# Shaping a minibinder against dihydroorotate dehydrogenase

A tryptophan projects from a helix near the end of the target chain, offering a binder both a broad aromatic face and a hydrogen bond donor. The target is dihydroorotate dehydrogenase from Bacillales, possibly a single domain of it, and the design is a 64-residue helical minibinder. All structures and outcomes here come from computed models of the complex, not from measurement.

Target sequence: MASILVVGADHLGNMPEHLADIGFDEVMHMSGRKCQMVRKGIPDKVDAVLVLTDYVNHNLTKAIKQQAKEQEVPIYYAKRSWCSVKKALCACADTCEWLNDRKEALP

Starting design: SAERAKLDRVYDIMLRRIRRAKGEGELERLEEEAVREFTKEEGIQPFVVRTMFRIAMQLVRAEN

Predicted starting complex, target first:
Amino acid sequence: MASILVVGADHLGNMPEHLADIGFDEVMHMSGRKCQMVRKGIPDKVDAVLVLTDYVNHNLTKAIKQQAKEQEVPIYYAKRSWCSVKKALCACADTCEWLNDRKEALP
Amino acid sequence: SAERAKLDRVYDIMLRRIRRAKGEGELERLEEEAVREFTKEEGIQPFVVRTMFRIAMQLVRAEN
């Protein structure tokens, strides 16, 4: 199962549902206001880190970027909207569509 | 599109490997190998390869 750490914002709304639709069955969230959680670091076995740029302070972003680099975890930056997140995660629009099509085609 | 055709081809390879696998231990190994192989050889993002593999596993499980 694929896992993603979302950094930023107080609440994700329906973002976890959208992320699950493209295969992130485990969504972890680090609020943009809780600097103390930066000391705990990126969880083990995270496949990607997504930073919501319009809801995160600079110190948290800097720390997460360095930790992602050290752990060799891909890091992505987006605004909180699903449109922005989808563009950041999928290098090609066809990729996200392909994933969703195949997931929806499961019996 | 060229990207969809590539994903279709890789997915078919995954399905064949999963169908031949002998137990859950081999499936776990095949998943990790697929992530490394198709990221390196096809340039597909690691999380995409992993998701493709898991969708393929679910499809094969549903066939049984």
């Amino acid at each position: 199962m694929a896992s993603i750490l979302v950094v930023g914002a107080d609440h994700l709304g329906n973002m976890p549902e959208h992320l699950a639709d493209i295969g992130f069955d485990e969504v972890m969230h680090m609020s943009g206001r809780k600097c103390q959680m930066v000391r705990k670091g990126i969880p083990d076995k995270v496949d990607a880190v997504l930073v919501l740029t319009d809801y995160v302070n600079h110190n948290l972003t800097k720390a997460i970027k360095q930790q992602a680099k050290e752990q060799e975890v891909p890091i992505y930056y987006a605004k909180r909207s699903w449109c922005s997140v989808k563009k950041a995660l999928c290098a090609c629009a066809d990729t996200c569509e392909w994933l969703n099509d195949r997931k929806e085609a499961l019996p | 599109s060229a990207e969809r055709a590539k994903l279709d081809r890789v997915y078919d390879i995954m399905l064949r490997r999963i169908r031949r696998a002998k137990g859950e231990g081999e499936l776990e190994r095949l998943e990790e190998e697929a992530v490394r192989e198709f990221t390196k050889e096809e340039g597909i993002q690691p999380f995409v390869v992993r998701t493709m593999f898991r969708i393929a596993m679910q499809l094969v499980r549903a066939e049984n």

That tryptophan is target Trp98, and the binder's first helix lies against it. The binder's third helix runs from target Phe24 and Leu89, past Leu99, to Leu106 and Pro107. Each trial mutates the best design so far, initially the starting design.

## Trial 1: R4Y

R4Y performs about as well as the starting design in silico and is not kept. In the first helix, binder Arg4 forms a salt bridge with target Asp101 but sits near the positive Arg102. Tyrosine hydrogen bonds to Asp101, stays against Trp98 and exchanges contact with Asp94 for Glu97. Losing an attraction and a repulsion together may even out.

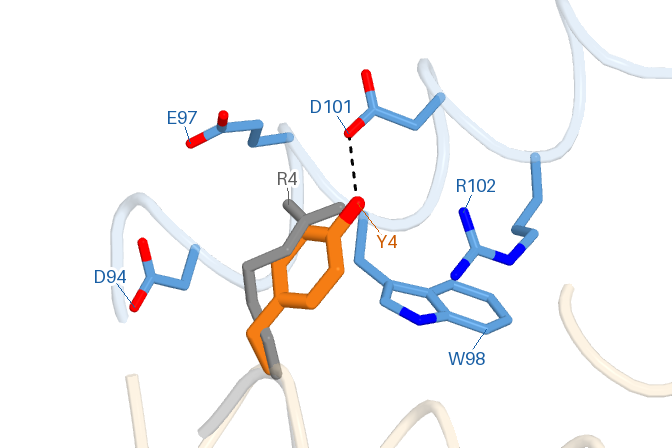
R4Y near target Trp98, Asp101 and Arg102, with the old side chain gray, the new one orange and target residues blue. In every panel, a dashed line is a polar contact in that particular model; the discussion ignores those that don't recur across predictions.

## Trial 2: I55L

I55L makes no appreciable difference in silico, so the starting design stays. Binder Ile55, in the third helix, touches target Arg102, Lys103 and Leu106. Leucine, equal in size but branched farther from the backbone, gives up Arg102 at no evident cost.

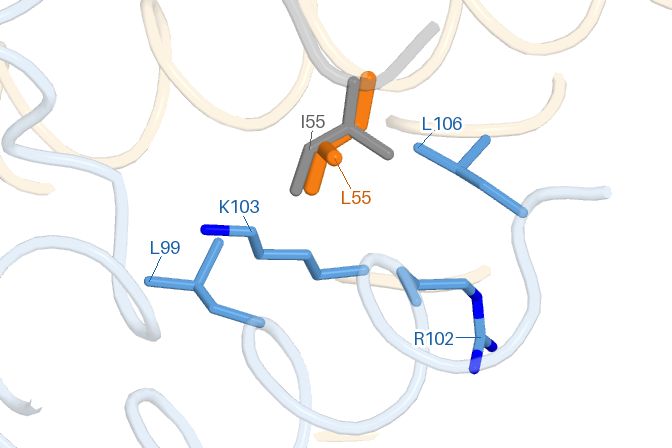
I55L beside target Arg102, Lys103 and Leu106.

## Trial 3: T51P and Q58E

Together, T51P and Q58E underperform the starting design in silico and are dropped. Binder Glu58 still meets target Leu106, while Pro51 keeps target Leu99 but loses Gly23. Binder Gln45 also loses its hydrogen bonds to the target backbone. Proline lacks the backbone NH that a helix uses and may distort the third helix, though the two mutations are not tested separately.

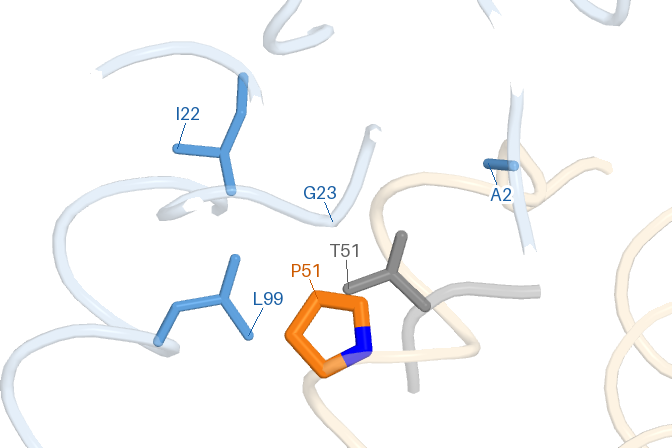
T51P near target Gly23 and Leu99.

## Trial 4: D8H

With D8H, the design stays level in silico, and Asp8 is retained. This first-helix aspartate hydrogen bonds to target Trp98 and pairs with the charge of Arg102. Histidine preserves only the hydrogen bond, suggesting that the salt bridge is dispensable.

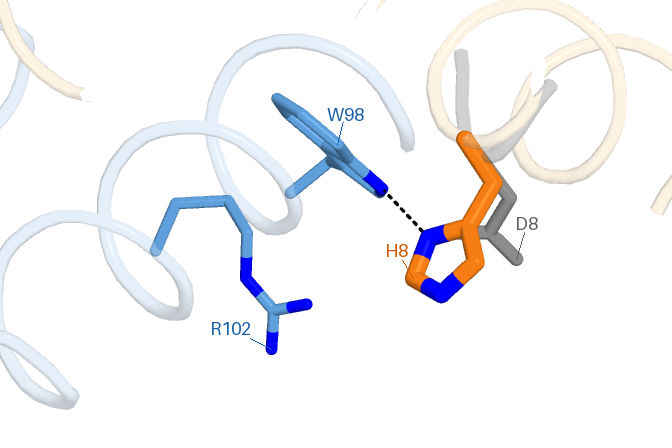
D8H with target Trp98 and Arg102.

## Trial 5: E3T

E3T roughly matches the starting design in silico and is set aside. Binder Glu3, early in the first helix, rests against target Cys92. The shorter, neutral threonine touches Asp94 as well, so a negative charge seems unnecessary here.

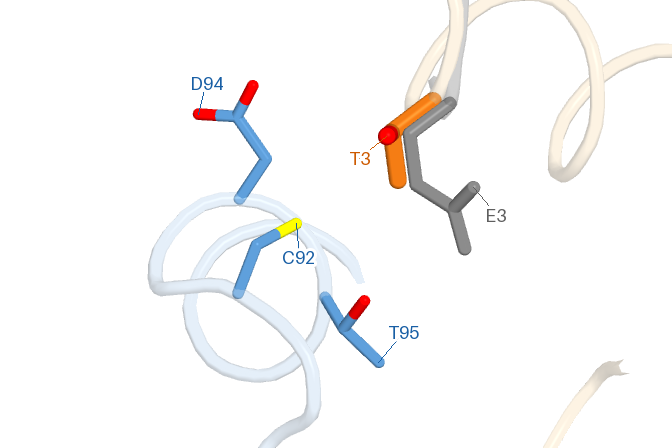
E3T alongside target Cys92, Asp94 and Thr95.

## Trial 6: A62N

Little changes in silico with A62N, which is not carried forward. At the end of the binder's third helix, alanine and asparagine both lie against target Pro107. The added amide finds no hydrogen bond partner on the target.

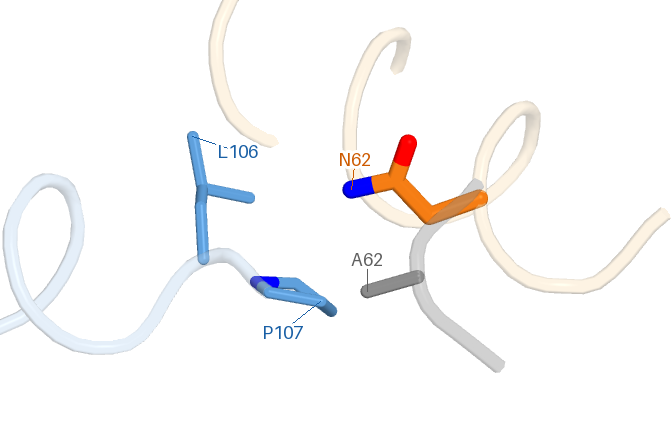
A62N next to target Leu106 and Pro107.

## Trial 7: T51V

T51V outperforms the starting design in silico and becomes the best design so far. Binder Val51 touches target Gly23 and Leu99 just as threonine does, while binder Val48 loses its contact with Leu99. New contacts therefore do not explain the gain. Valine has nearly threonine's shape with a methyl in place of the hydroxyl, so it plausibly spares the cost of burying a polar group against a nonpolar patch.

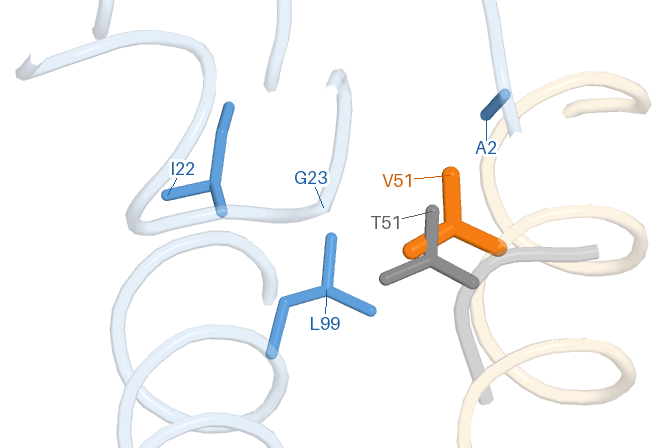
T51V among target Ala2, Ile22, Gly23 and Leu99.

## Trial 8: E3Y and V51P

Combining E3Y with V51P underperforms the best design so far by a wide margin in silico, and both are discarded. Binder Tyr3 keeps target Cys92 and adds a hydrogen bond to Thr95. Pro51 still touches target Gly23 and Leu99, but binder Arg54 loses a salt bridge with target Asp47. As in trial 3, a proline within the helix is a likely cause, though an unproven one.

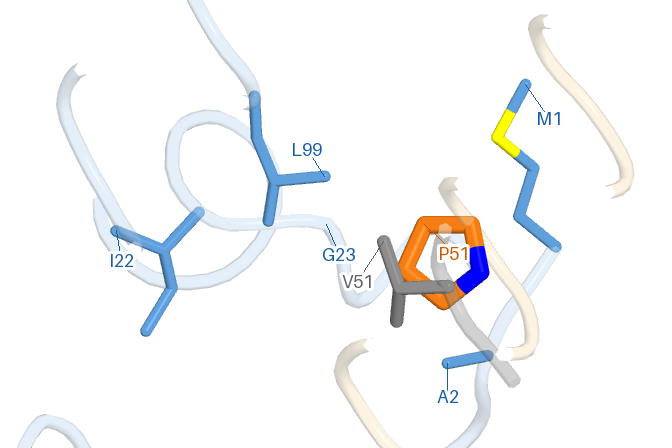
V51P near target Ile22, Gly23 and Leu99.

## Trial 9: E3R

E3R underperforms the Val51 design in silico, so Glu3 remains. Both side chains touch target Cys92, and the contacts leave the decline unexplained. Arginine might seem suited to the nearby acidic Asp94 of the target, but no salt bridge appears.

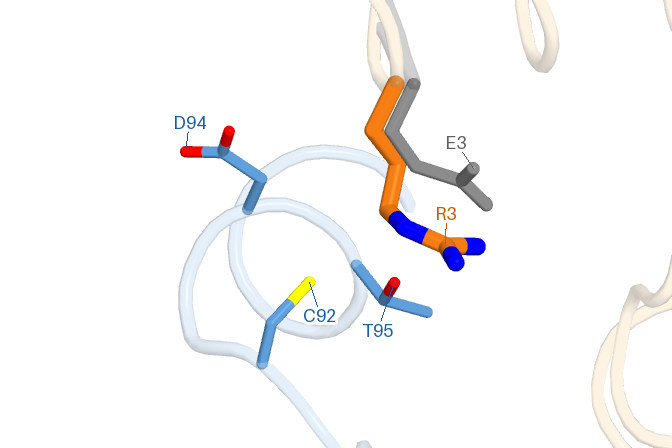
E3R beside target Cys92, Asp94 and Thr95.

## Trial 10: F47W

In silico, F47W outperforms the best design so far, and it is carried forward with T51V. Near the start of the third helix, binder Phe47 sits against target Phe24, Tyr76 and Leu89. Tryptophan keeps these neighbors, reaches Ile22, Cys90 and Leu99, and hydrogen bonds to the backbone of Leu89. Nearby, binder Gln45 settles against target Cys90 and Ala91, and Val48 regains target Leu99.

The larger ring probably fills this hydrophobic pocket more completely, and its NH supplies a donor that phenylalanine lacks.

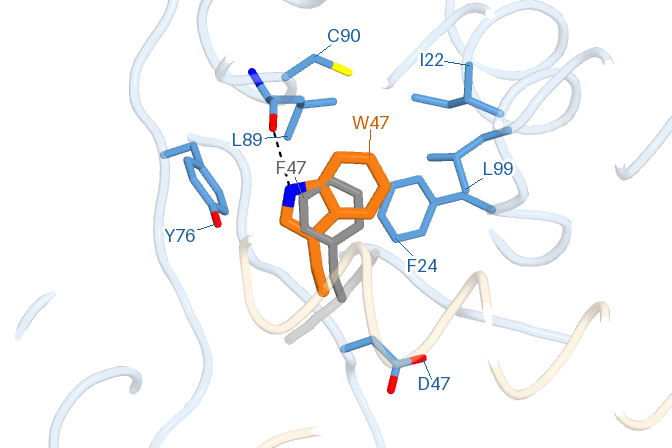
F47W among target Ile22, Phe24, Tyr76, Leu89, Cys90 and Leu99.

## Trial 11: E3D

E3D comes out about even with the Trp47 design in silico and is not adopted. Binder Glu3 now touches target Cys92 and Asp94, whereas the shorter aspartate reaches only Cys92. Side-chain length appears to matter little in this exchange.

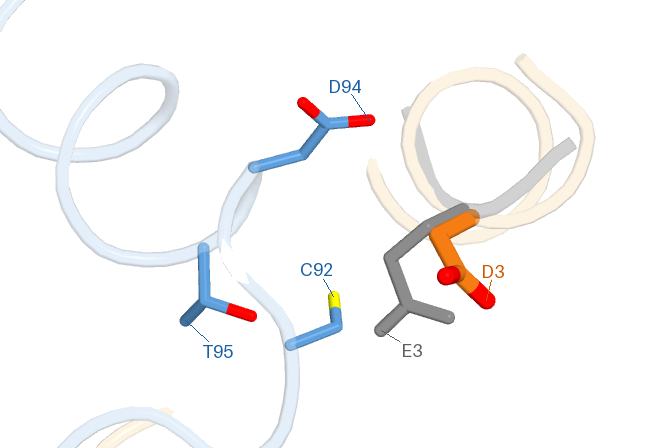
E3D with target Cys92, Asp94 and Thr95.

## Trial 12: Q45W

Q45W neither outperforms nor underperforms the best design so far in silico, and Gln45 stays. From the loop before the third helix, this glutamine hydrogen bonds to the backbone of target Leu89 and Ala91. Tryptophan gives up those bonds and lies against Tyr76, Leu89 and Ala91, so nonpolar contact may compensate.

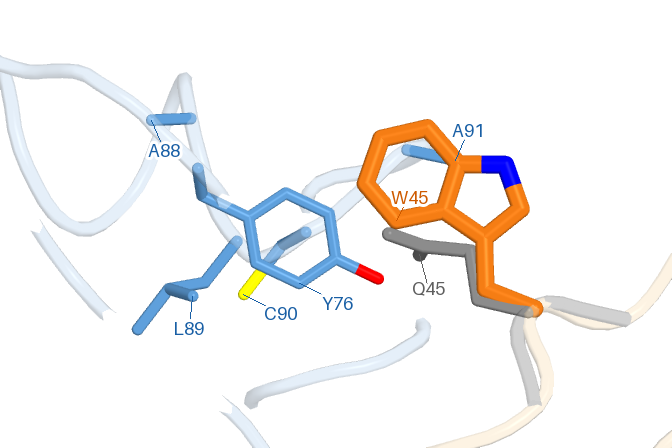
Q45W near target Tyr76, Leu89 and Ala91.

## Trial 13: K22R

K22R leaves performance in silico essentially unchanged and is not kept. Neither lysine nor arginine makes lasting contact with the target from this binder loop, and the charge is conserved.

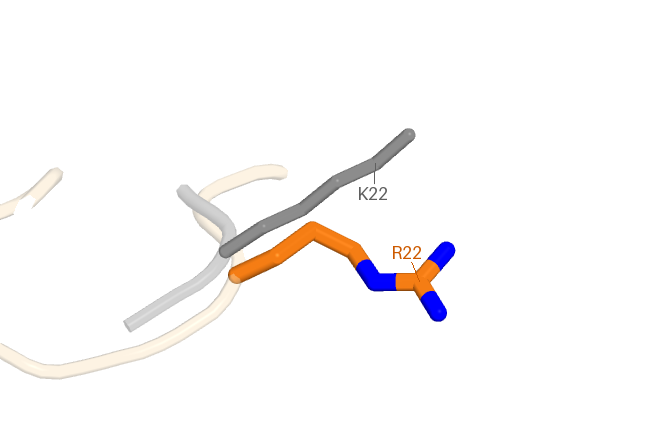
K22R, with no target residue close enough to be drawn.

## Trial 14: Q45I and V48W

The pair Q45I and V48W greatly underperforms the best design so far in silico and is rejected. Binder Ile45 only grazes target Tyr76 and Ala91 and cannot make glutamine's hydrogen bonds. In the third helix, Trp48 adds target Cys90 to valine's neighbors, Thr95 and Leu99. The binder shifts on the target, however, and Trp47 loses its bond to the target's Leu89 backbone. A bulky ring at position 48 may wedge the surfaces apart, although Q45I could contribute.

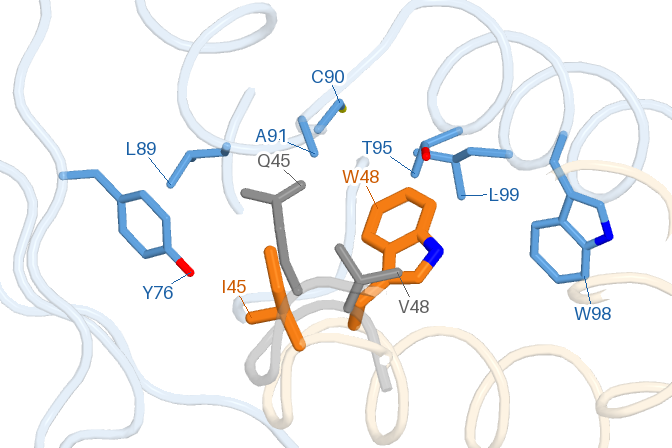
Q45I and V48W with target Tyr76, Cys90, Ala91, Thr95 and Leu99.

## Trial 15: W47F and V51L

W47F with V51L underperforms in silico, leaving Trp47 and Val51 in place. Binder Phe47 loses the backbone hydrogen bond and the reach to target Ile22, Cys90 and Leu99. Leu51 touches target Gly23 and Phe24 as well as Leu99. The decline fits a reversal of trial 10, but leucine's own effect is unknown.

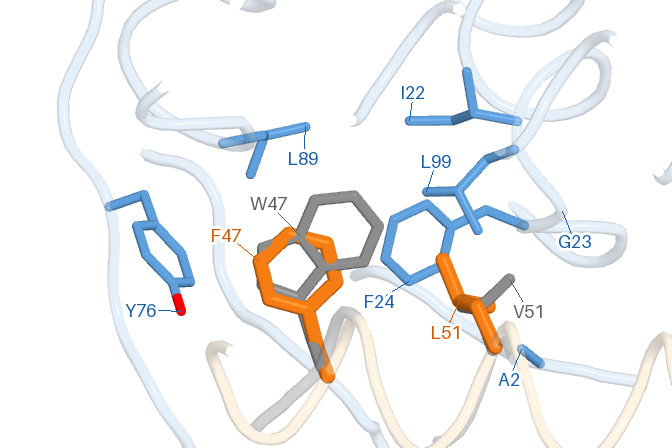
W47F and V51L among target Gly23, Phe24, Tyr76, Leu89 and Leu99.

## Trial 16: Q45L and A62I

A design carrying Q45L and A62I is on a par in silico with the best design so far, and neither mutation is retained. Binder Leu45 merely brushes the target around Leu89 and Ala91, while Ile62 meets target Pro107 as alanine does. Together with trial 12, this suggests that the hydrogen bonds of Gln45 are not essential.

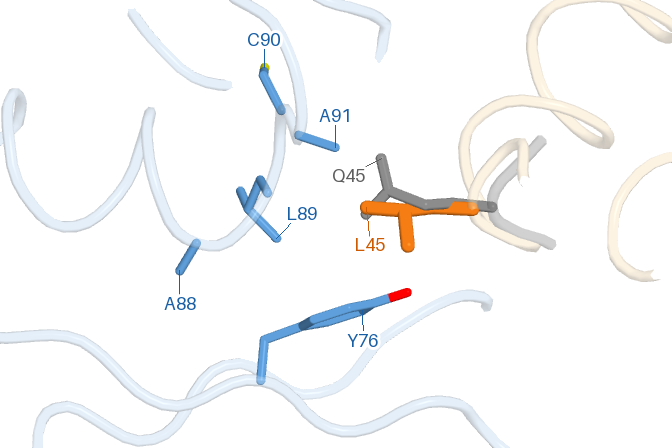
Q45L beside target Tyr76, Ala88, Leu89 and Ala91.

## Trial 17: R54N and I55L

R54N and I55L together outperform the best design so far by a large margin in silico, and both are carried forward. In the third helix, binder Arg54 touches target Met1 and forms a salt bridge with Asp47, whereas Asn54 hydrogen bonds to the Met1 backbone. Leu55 keeps target Lys103 but leaves Arg102 and Leu106. Elsewhere, binder Pro46, Trp47 and Arg50 gain contact with target Pro74, Cys96 and Met1, respectively, while contacts with Cys90 disappear.

A shorter side chain at position 54 may let the helix seat better. I55L alone is neutral in trial 2, but that is a different background, so the gain belongs to the pair.

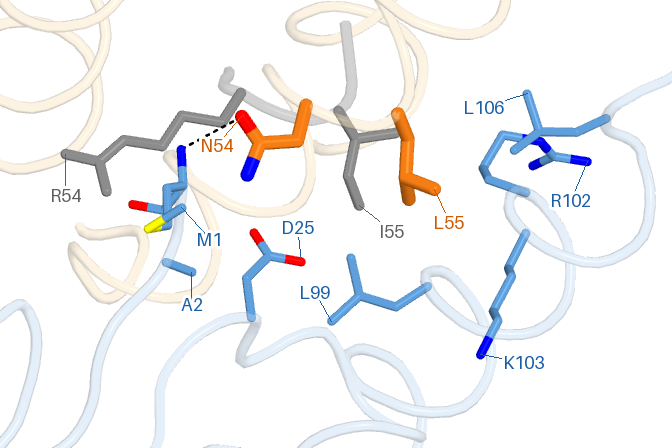
R54N and I55L near target Met1, Arg102, Lys103 and Leu106.

## Trial 18: V51I

V51I holds about level in silico with the best design so far, which keeps Val51. Isoleucine adds target Ala2 and Ile22 to valine's neighbors, Gly23 and Leu99. Meanwhile, binder Trp47 leaves Ile22 and exchanges its hydrogen bond to the target's Leu89 backbone for one to Tyr76. The two binder side chains may be competing for space.

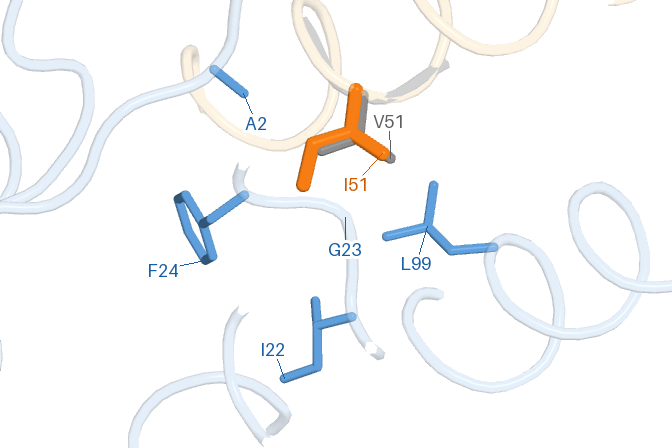
V51I among target Ala2, Ile22, Gly23 and Leu99.

## The final design

The overall best design comes from trial 17 and carries F47W, T51V, R54N and I55L. It far outperforms the starting design in silico, and its interface is predicted with confidence.

Final sequence: SAERAKLDRVYDIMLRRIRRAKGEGELERLEEEAVREFTKEEGIQPWVVRVMFNLAMQLVRAEN

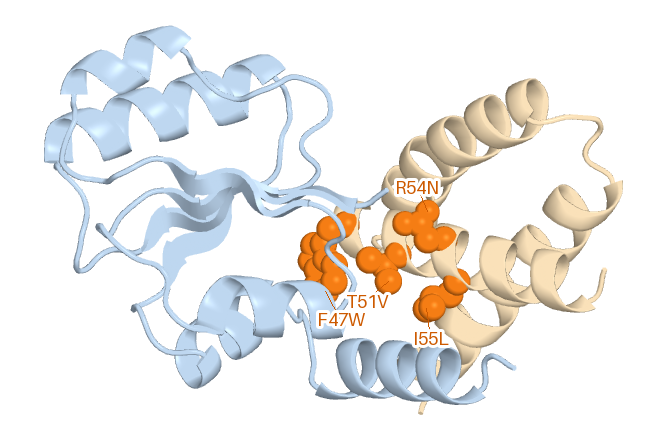
The whole final complex, with the target pale blue, the binder pale orange and side chains that differ from the start as orange spheres.

## What this target wants from a binder

The predictions favor a closely fitted third helix. Binder position 47 does best with tryptophan, which occupies the pocket around target Phe24, Tyr76 and Leu89 and bonds to its backbone. Position 51 suits a nonpolar, branched side chain, valine or isoleucine, against target Gly23 and Leu99. Asn54 and Leu55 are favored as a pair, placing a short amide at the target's Met1 backbone and an aliphatic group against Lys103.

The first helix covers target Trp98 with Arg4, Leu7, Asp8 and Tyr11, and the models tolerate other hydrogen-bonding side chains at positions 4 and 8. Positions 45 and 62 also accept some variety without predicted gain.

The predictions disfavor arginine at position 3. On the less direct evidence of paired mutations, they also argue against proline at position 51 and a bulky ring at position 48.